# Designing an antibody Fv against CLIP-associating protein 1-like

A mostly helical surface that mixes nonpolar side chains with acids, bases and amides poses a chemical problem. Burying the nonpolar groups is favorable, but it also strips water from their polar neighbors, which then need new partners. Here the surface belongs to CLIP-associating protein 1-like from birds (Neognathae), and the sequence may represent just one domain of the protein.

All structures and binding outcomes are predictions, and none of these binders has been made or tested.

Target: MEPAGMDYFCDQVQQKDVGRRMQVGQELLEYLSDPARSSDLEQDQQRLDKVIDELTGWVNSSNFKVALLGLDVLGAFVDRLSGRFKPYIGTVLLPLIDRMGDAKDQVREQAQNLILKLMDEAAPPM

Starting Fv: VH: EVQLVESGGGLVQPGGSLRLSCVASGLTFSGYAVSWVRQAPGKGLEWVSAISDDGSNTYYSDSVKGRFTISRDSSMNTLYLQMDSLRVEDTAVYFCARDLLPPEGSGPYFDFDLGYWGQGTLVTVSS VL: QSVVTQPPSVSAAPGQKVTISCSGGSFFGAFILISWYQQLPGTAPKLLIYDNDERPSGIPDRFSGSKSGTSATLDITGLQTGDEADYYCGTVDPSKGSGVFGGGTKLTVL

Structure prediction before any mutation:
């Protein structure tokens, strides 16, 4: 069986089952942490766009465990793409701001950390 | 008042079989995931198996997969562990434990918070 | 060997504070939630903390949990001789759908 790539992830991030999302999220974290494994990440821009859109849906979930997962995976995309994440900042910013008001401390802290990470990636060199 | 009572432990030879039972009183297994956890003498806790709230999913540690079978009977408020092909390293106290809270969303295995425990039943596998 | 690591032992005097750590490295992503268990000698484990920092009913607030990055901690303040026990952290491995416990920490109250 071939290693999982963006074809697989684009399909799998659409799953609504919480258990399946947790599994897919972990697989995405492993994939993104290895540049050699994730060499196909940007081969199809439409797939990348779709995956990031679906992950904002996870962040908007009323289930805080799904929201935490979405935040963690989006953070990994920011780490992997660096400056190439800039086109997606507008898409993800409002969900992140909403999560800064979350009742769970962990969700608020993770949302804040991701926003700070985005600001670092968007900032021009001094 | 709230009790989980394990039974079915005992002395068995390697290659043998045992069936453990856990009966709950004062609380229901219905709607909750339930687990077996074991502890070898002088060792730490080892999760063994779990079954989802509706019984549709079963999970096993790699050390017991293919040899142990978890099941539940909602009408009897009872959890079971069928243990086949027993090995000396399966010697342990086996605890029954129910999750504290019902599952959130549709993924029950993410609620691994064992809120209620039995006293355990000893399984000794020895020649 | 557990992928979830705890120190094998900690000790402190009555009235003091002790901190027990639980580390999983990359396994402990932000979405991973930790529970803590106390096992008094000769007894079944008892849930102290769930969802990183929540206490079940009946657990006094001198037990508290937290998680930061890839490490979780259990703090016990106002130590009592009755706190002498083994302490375990636990979580789920979402890639396998399996439970996992840390190796345990023996707390000695001197």
């Amino acid at each position: 069986m071939e290693p999982a790539g963006m074809d697989y992830f684009c399909d799998q991030v659409q799953q609504k089952d919480v258990g399946r999302r947790m599994q897919v999220g972990q697989e995405l974290l492993e994939y993104l942490s290895d540049p050699a494994r994730s060499s196909d990440l940007e081969q199809d821009q439409q797939r990348l766009d779709k995956v990031i859109d679906e992950l904002t849906g996870w962040v908007n979930s009323s289930n805080f465990k799904v929201a935490l997962l979405g935040l963690d995976v989006l953070g990994a995309f920011v780490d992997r793409l660096s400056g190439r994440f800039k086109p997606y900042i507008g898409t993800v910013l409002l969900p992140l701001i909403d999560r800064m008001g979350d009742a769970k401390d962990q969700v608020r802290e993770q949302a804040q950390n991701l926003i700070l990470k985005l600001m670092d990636e968007a900032a021009p060199p001094m | 008042e709230v009790q989980l009572v394990e039974s079915g432990g005992g002395l068995v030879q390697p290659g043998g079989s045992l069936r453990l039972s856990c009966v709950a009183s004062g609380l229901t297994f219905s709607g909750y995931a339930v687990s077996w956890v074991r502890q070898a003498p002088g060792k730490g806790l080892e999760w063994v198996s779990a079954i989802s709230d509706d019984g549709s999913n079963t999970y096993y540690s790699d050390s017991v997969k293919g040899r142990f079978t978890i099941s539940r009977d909602s009408s009897m408020n009872t959890l079971y562990l069928q243990m086949d092909s027993l090995r000396v390293e399966d010697t342990a106290v086996y605890f029954c434990a129910r999750d504290l809270l019902p599952p959130e969303g549709s993924g029950p295995y993410f609620d691994f918070d064992l809120g209620y425990w039995g006293q355990g039943t000893l399984v000794t596998v020895s020649s | 060997q557990s992928v979830v690591t705890q120190p094998p032992s900690v000790s402190a005097a009555p009235g003091q504070k002790v901190t027990i750590s639980c580390s999983g490295g990359s396994f402990f992503g932000a979405f991973i939630l930790i529970s803590w268990y106390q096992q008094l000698p000769g007894t079944a484990p008892k849930l102290l903390i769930y969802d990183n920092d929540e206490r079940p009913s009946g657990i006094p607030d001198r037990f508290s949990g937290s998680k930061s990055g890839t490490s979780a901690t259990l703090d016990i303040t106002g130590l009592q001789t009755g706190d002498e026990a083994d302490y375990y952290c636990g979580t789920v491995d979402p890639s396998k759908g399996s439970g996992v416990f840390g190796g345990g920490t023996k707390l000695t109250v001197l």

HC and LC mark residues of the binder's heavy and light chains, numbered sequentially along each chain. Each design is built on the best one so far, called the reference, and compared with it. The starting Fv is the first reference and has no reliably predicted binding position.

## 1. HC Asp53Asn

With HC Asp53Asn, computed binding goes up, and this design becomes the reference. The substitution removes a negative charge from CDR-H2 while keeping nearly the same shape. HC Asn53 makes no consistent contact with the target, and the starting Fv offers no dependable interface for comparison, so the contacts leave the gain unexplained.

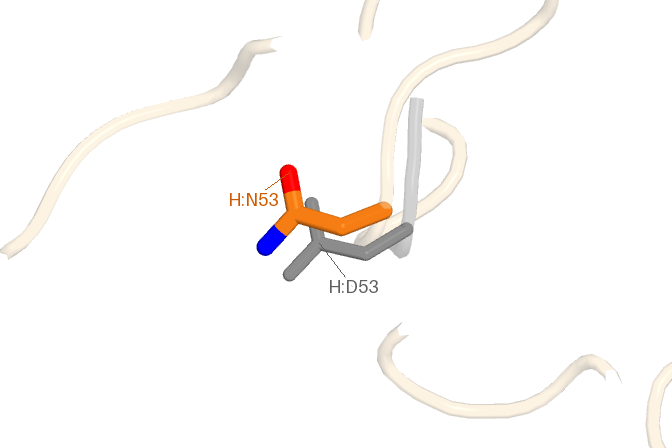
HC Asp53Asn with the old binder overlaid on the new pose, the old side chain gray and the new one orange; target residues, blue in these close-ups, are too distant to be drawn. Only one of the repeated predictions is pictured each time, with dashes for its possible hydrogen bonds; the text counts only contacts that most of the models share.

## 2. LC Asn52Thr

LC Asn52Thr raises computed binding and is carried forward. In CDR-L2, both the old asparagine and the new threonine only graze target Gln106. Elsewhere, the backbone of LC Phe31 gains a hydrogen bond to target Asp72. The compact threonine may let the light chain settle more favorably, which would make the benefit indirect.

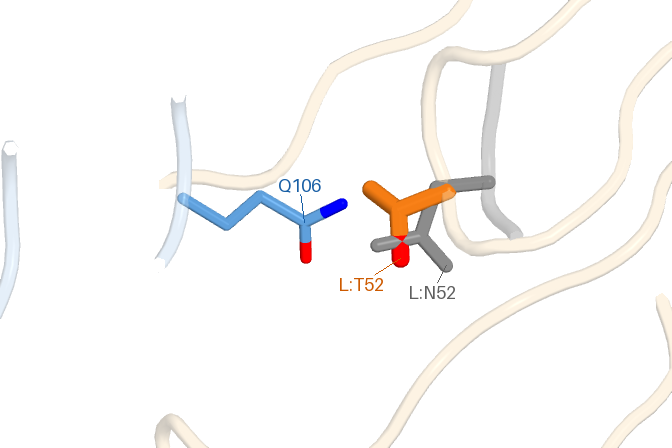
LC Asn52Thr beside target Gln106.

## 3. HC Glu104Thr

Computed binding goes down with HC Glu104Thr, so design 2 remains the reference. The glutamate in CDR-H3 rests against target Asn63, and the threonine forms a hydrogen bond to it. However, the backbone of LC Asp51 loses its hydrogen bond to target Gln106. That loss, or the missing reach and charge of glutamate, may outweigh the new bond.

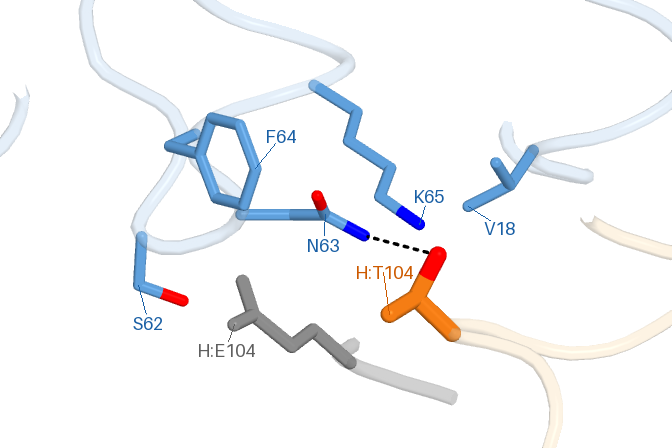
HC Glu104Thr with target Val18, Ser62, Asn63, Phe64 and Lys65.

## 4. HC Gly105Asn

HC Gly105Asn lowers computed binding and is dropped. Both residues make only slight contact with target Asn63, so the contacts offer no explanation. Glycine allows backbone angles that are costly for other residues, and CDR-H3 may use that freedom here.

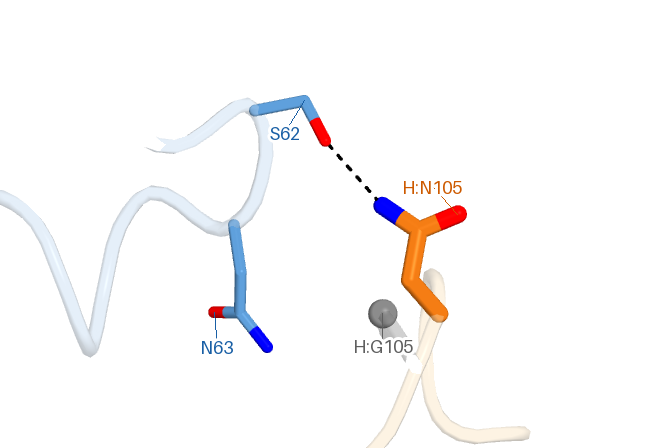
HC Gly105Asn near target Ser62 and Asn63.

## 5. LC Phe27Ser

For LC Phe27Ser, computed binding falls, and the reference stays. The phenylalanine in CDR-L1 brushes target Gln26, whereas serine makes no lasting contact. LC Pro94 also loses its contact with target Met22. Although it hardly reaches the target, the ring may support the surrounding loops.

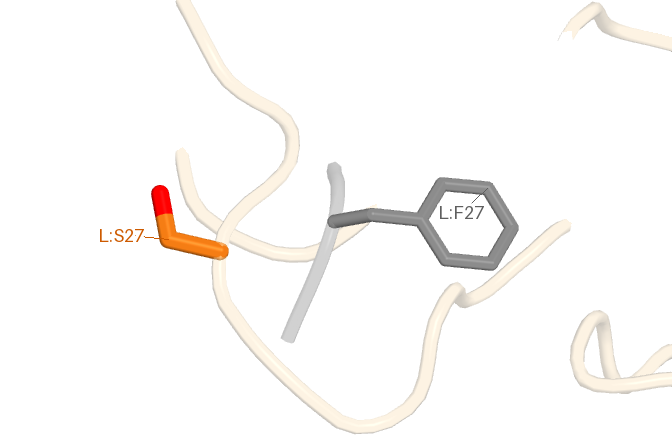
LC Phe27Ser with the old binder overlaid on the new pose and no target residue near enough to be drawn.

## 6. LC Ala30Leu

LC Ala30Leu leaves computed binding essentially level and is not kept. Either residue lies against target Asp72 and Gln110 and hydrogen-bonds to Asp72 through its backbone. A new backbone hydrogen bond from HC Ser106 to target Asp17 brings no clear overall benefit. Extra hydrocarbon probably has little to offer between polar neighbors, and the backbone bond does not require it.

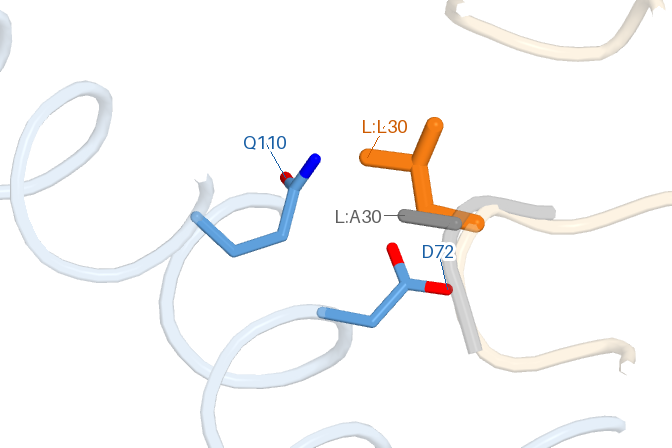
LC Ala30Leu with target Asp72 and Gln110.

## 7. LC Gly29Leu

Computed binding rises with LC Gly29Leu, making this design the reference. The glycine just skims target Asp72, while the new leucine reaches the target's own Leu29. This nonpolar pairing is a plausible source of the gain, because it shelters both side chains from water.

The wider interface also shifts. HC Glu104 meets target Val18, the HC Ser106 backbone hydrogen-bonds to target Asp17, and LC Ser68 in the framework hydrogen-bonds to target Glu109. Meanwhile, LC Ala30 no longer nestles against target Asp72, nor LC Pro94 against target Met22.

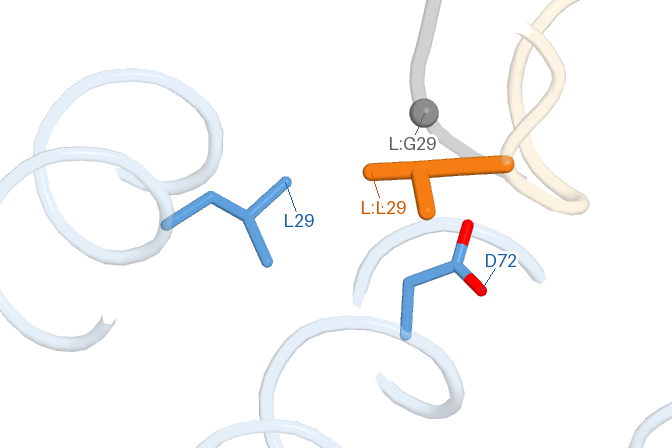
LC Gly29Leu with target Leu29 and Asp72.

## 8. HC Pro108Tyr + LC Phe31Tyr

Together, HC Pro108Tyr + LC Phe31Tyr increase computed binding, and both enter the reference. In CDR-H3, the proline sits against target Gln23, whereas its replacement lightly touches target Gly19. The neighboring HC Tyr109 loses its contact with Gly19.

In CDR-L1, LC Tyr31 retains the phenylalanine's contacts with target Met22, Leu29, Leu68, Leu69 and Asp72, including the backbone hydrogen bond to Asp72. It also adds a hydrogen bond to target Gln26. Tyrosine suits a nonpolar patch with a polar rim, but neither substitution is tried alone, so the gain can be credited only to the pair.

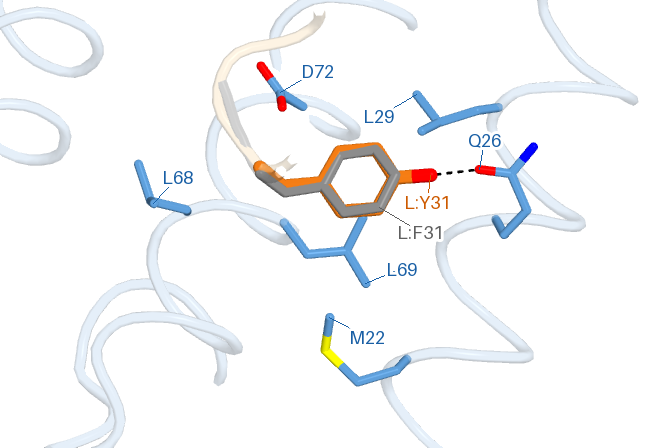
LC Phe31Tyr with target Met22, Gln26, Leu29, Leu68, Leu69 and Asp72.

## 9. LC Val92Tyr

LC Val92Tyr sends computed binding up and gives the new reference. The valine in CDR-L3 has no persistent target contact, and the tyrosine only just reaches target Gln26. Farther away, HC Asp111 comes to rest against target Lys65, and the LC Asp51 backbone gains a hydrogen bond to target Lys104. The larger side chain may help mainly by adjusting how the loops sit on the target.

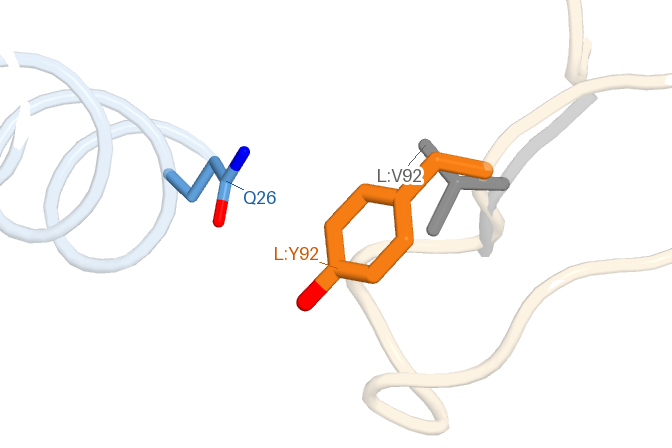
LC Val92Tyr near target Gln26.

## 10. HC Asp99Glu

After HC Asp99Glu, computed binding is about the same, and design 9 remains the reference. Neither acid makes steady contact with the target from this CDR-H3 position. Lengthening the side chain preserves its charge and apparently brings no partner within reach.

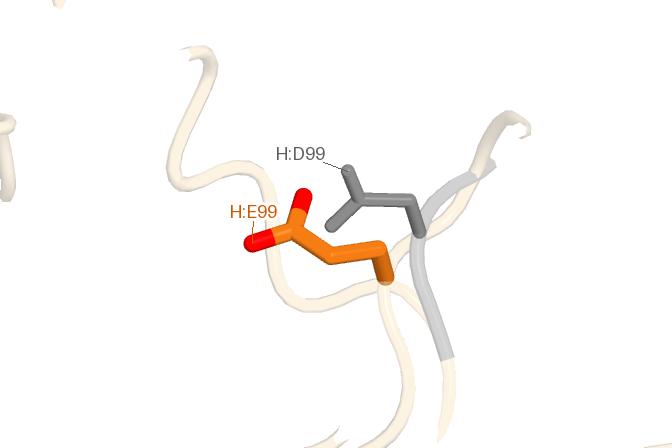
HC Asp99Glu, with no target residue close enough to be drawn.

## 11. LC Thr52His

Computed binding drops sharply with LC Thr52His, which is discarded. In the current reference, the threonine lies snugly against target Gln106, and histidine keeps that contact. Across the interface, HC Phe110 loses contact with target Met22 while HC Tyr109 gains it. The bulkier ring may shift the Fv on the target, although these contact changes do not readily account for so large a loss.

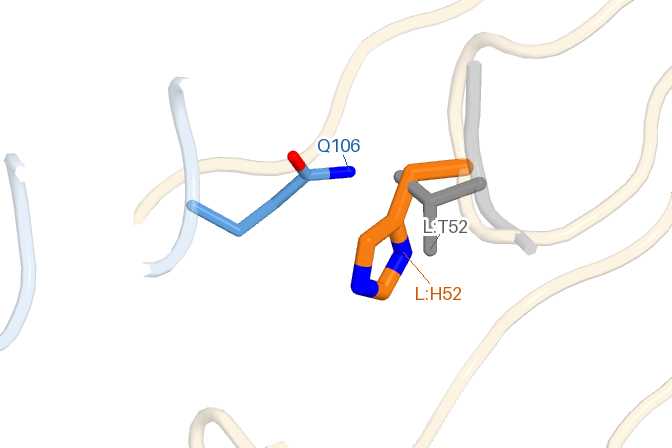
LC Thr52His beside target Gln106.

## 12. LC Leu29Phe

LC Leu29Phe brings computed binding down, so the leucine stays. Phenylalanine keeps the contact with target Leu29 and also presses against target Asp72, while the LC Asp51 backbone loses its hydrogen bond to target Lys104. Since leucine outperforms both glycine and phenylalanine, the position seems to favor enough bulk to reach the nonpolar partner without crowding the nearby carboxylate.

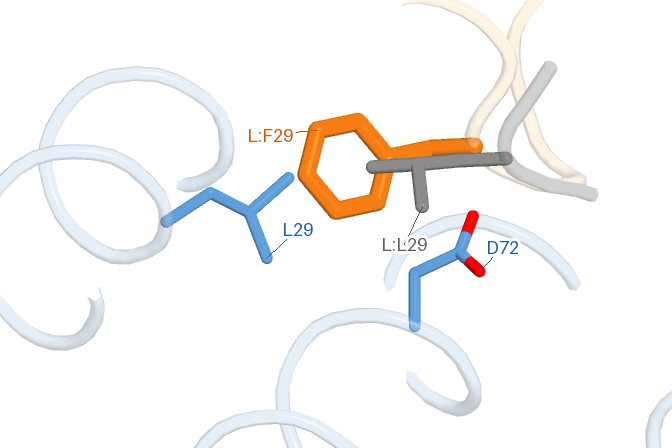
LC Leu29Phe with target Leu29 and Asp72.

## 13. LC Tyr31Leu

With LC Tyr31Leu, computed binding goes down steeply, and the reference is unchanged. The tyrosine spans target Met22, Gln26, Leu29, Leu68, Leu69 and Asp72, and its backbone hydrogen-bonds to Asp72. With leucine, the Fv no longer has a reliably predicted position on the target. Both phenylalanine and tyrosine occupy this patch, which suggests that it needs a broad aromatic ring and that hydrophobicity alone is insufficient.

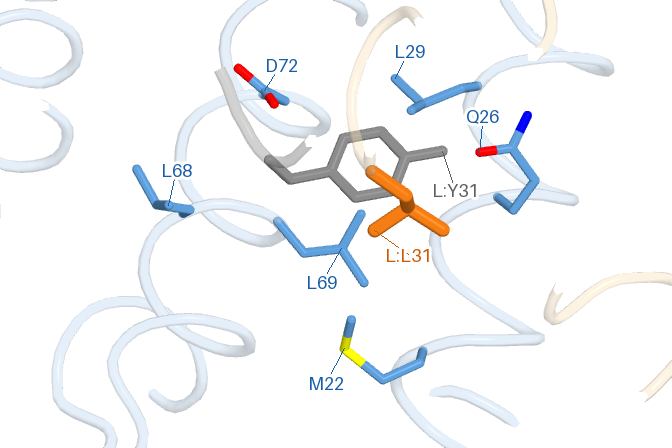
LC Tyr31Leu with target Met22, Gln26, Leu29, Leu68, Leu69 and Asp72.

## 14. LC Thr52Ser

LC Thr52Ser makes little difference to computed binding, and threonine is retained. Serine exchanges the threonine's close fit against target Gln106 for a hydrogen bond to it. Threonine and serine thus perform alike, asparagine less well and histidine much worse, a pattern consistent with a preference for a small hydroxyl-bearing side chain.

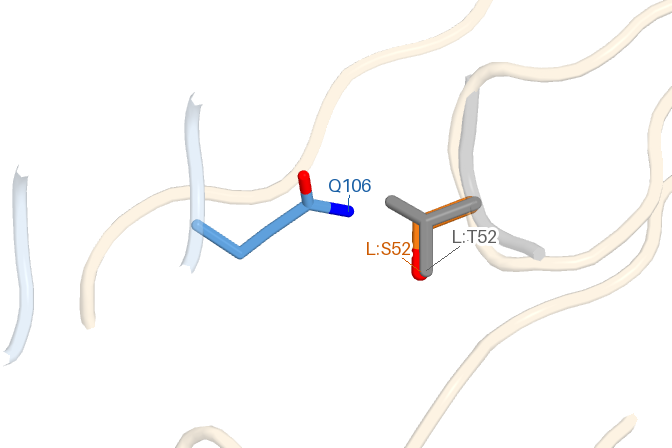
LC Thr52Ser beside target Gln106.

## The resulting Fv

Design 9 is the best overall, with computed binding far above that of the starting Fv and a confidently predicted interface. It carries HC Asp53Asn + HC Pro108Tyr + LC Gly29Leu + LC Phe31Tyr + LC Asn52Thr + LC Val92Tyr.

Final Fv: VH: EVQLVESGGGLVQPGGSLRLSCVASGLTFSGYAVSWVRQAPGKGLEWVSAISNDGSNTYYSDSVKGRFTISRDSSMNTLYLQMDSLRVEDTAVYFCARDLLPPEGSGYYFDFDLGYWGQGTLVTVSS VL: QSVVTQPPSVSAAPGQKVTISCSGGSFFLAYILISWYQQLPGTAPKLLIYDTDERPSGIPDRFSGSKSGTSATLDITGLQTGDEADYYCGTYDPSKGSGVFGGGTKLTVL

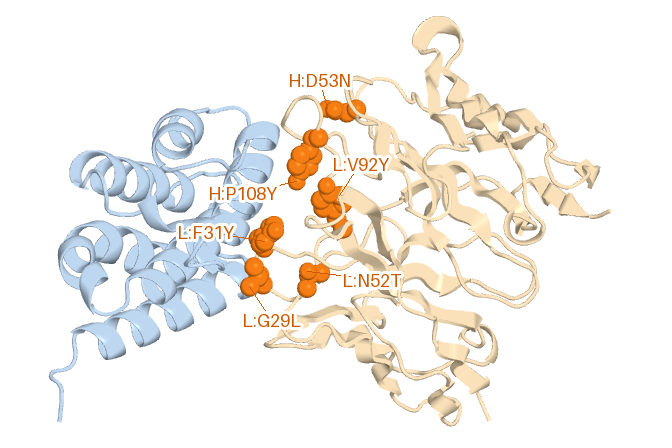
The final complex, with the target pale blue, the binder pale orange and the side chains that differ from the start shown as orange spheres.

## What this target asks of a binder

Above all, the predictions favor an aromatic ring at LC 31, covering target Met22, Leu29, Leu68 and Leu69. Beside it, they favor leucine at LC 29 against target Leu29. Alanine suffices at LC 30, where the backbone, like that of LC 31, hydrogen-bonds to target Asp72. In the final model, HC Tyr108 and HC Phe110 add cover over target Met22, and LC Leu33 lies against target Phe64 and Lys65.

Around this core, the model pairs acids with the target's lysines. HC Asp111 and LC Asp51 form salt bridges with Lys65, and LC Asp53 and LC Glu54 with Lys104. These pairings are not probed by substitution, and LC Asp53 also sits close to the like-charged target Asp105. HC Glu104, preferred over threonine, touches target Val18 and hydrogen-bonds to target Asn63.

The predictions also favor threonine or serine at LC 52, along with HC Asn53, HC Gly105, LC Phe27 and LC Tyr92, although these last four touch the target little or not at all. They argue most strongly against replacing the ring at LC 31 with leucine or placing histidine at LC 52, and also against enlarging LC 29 to phenylalanine.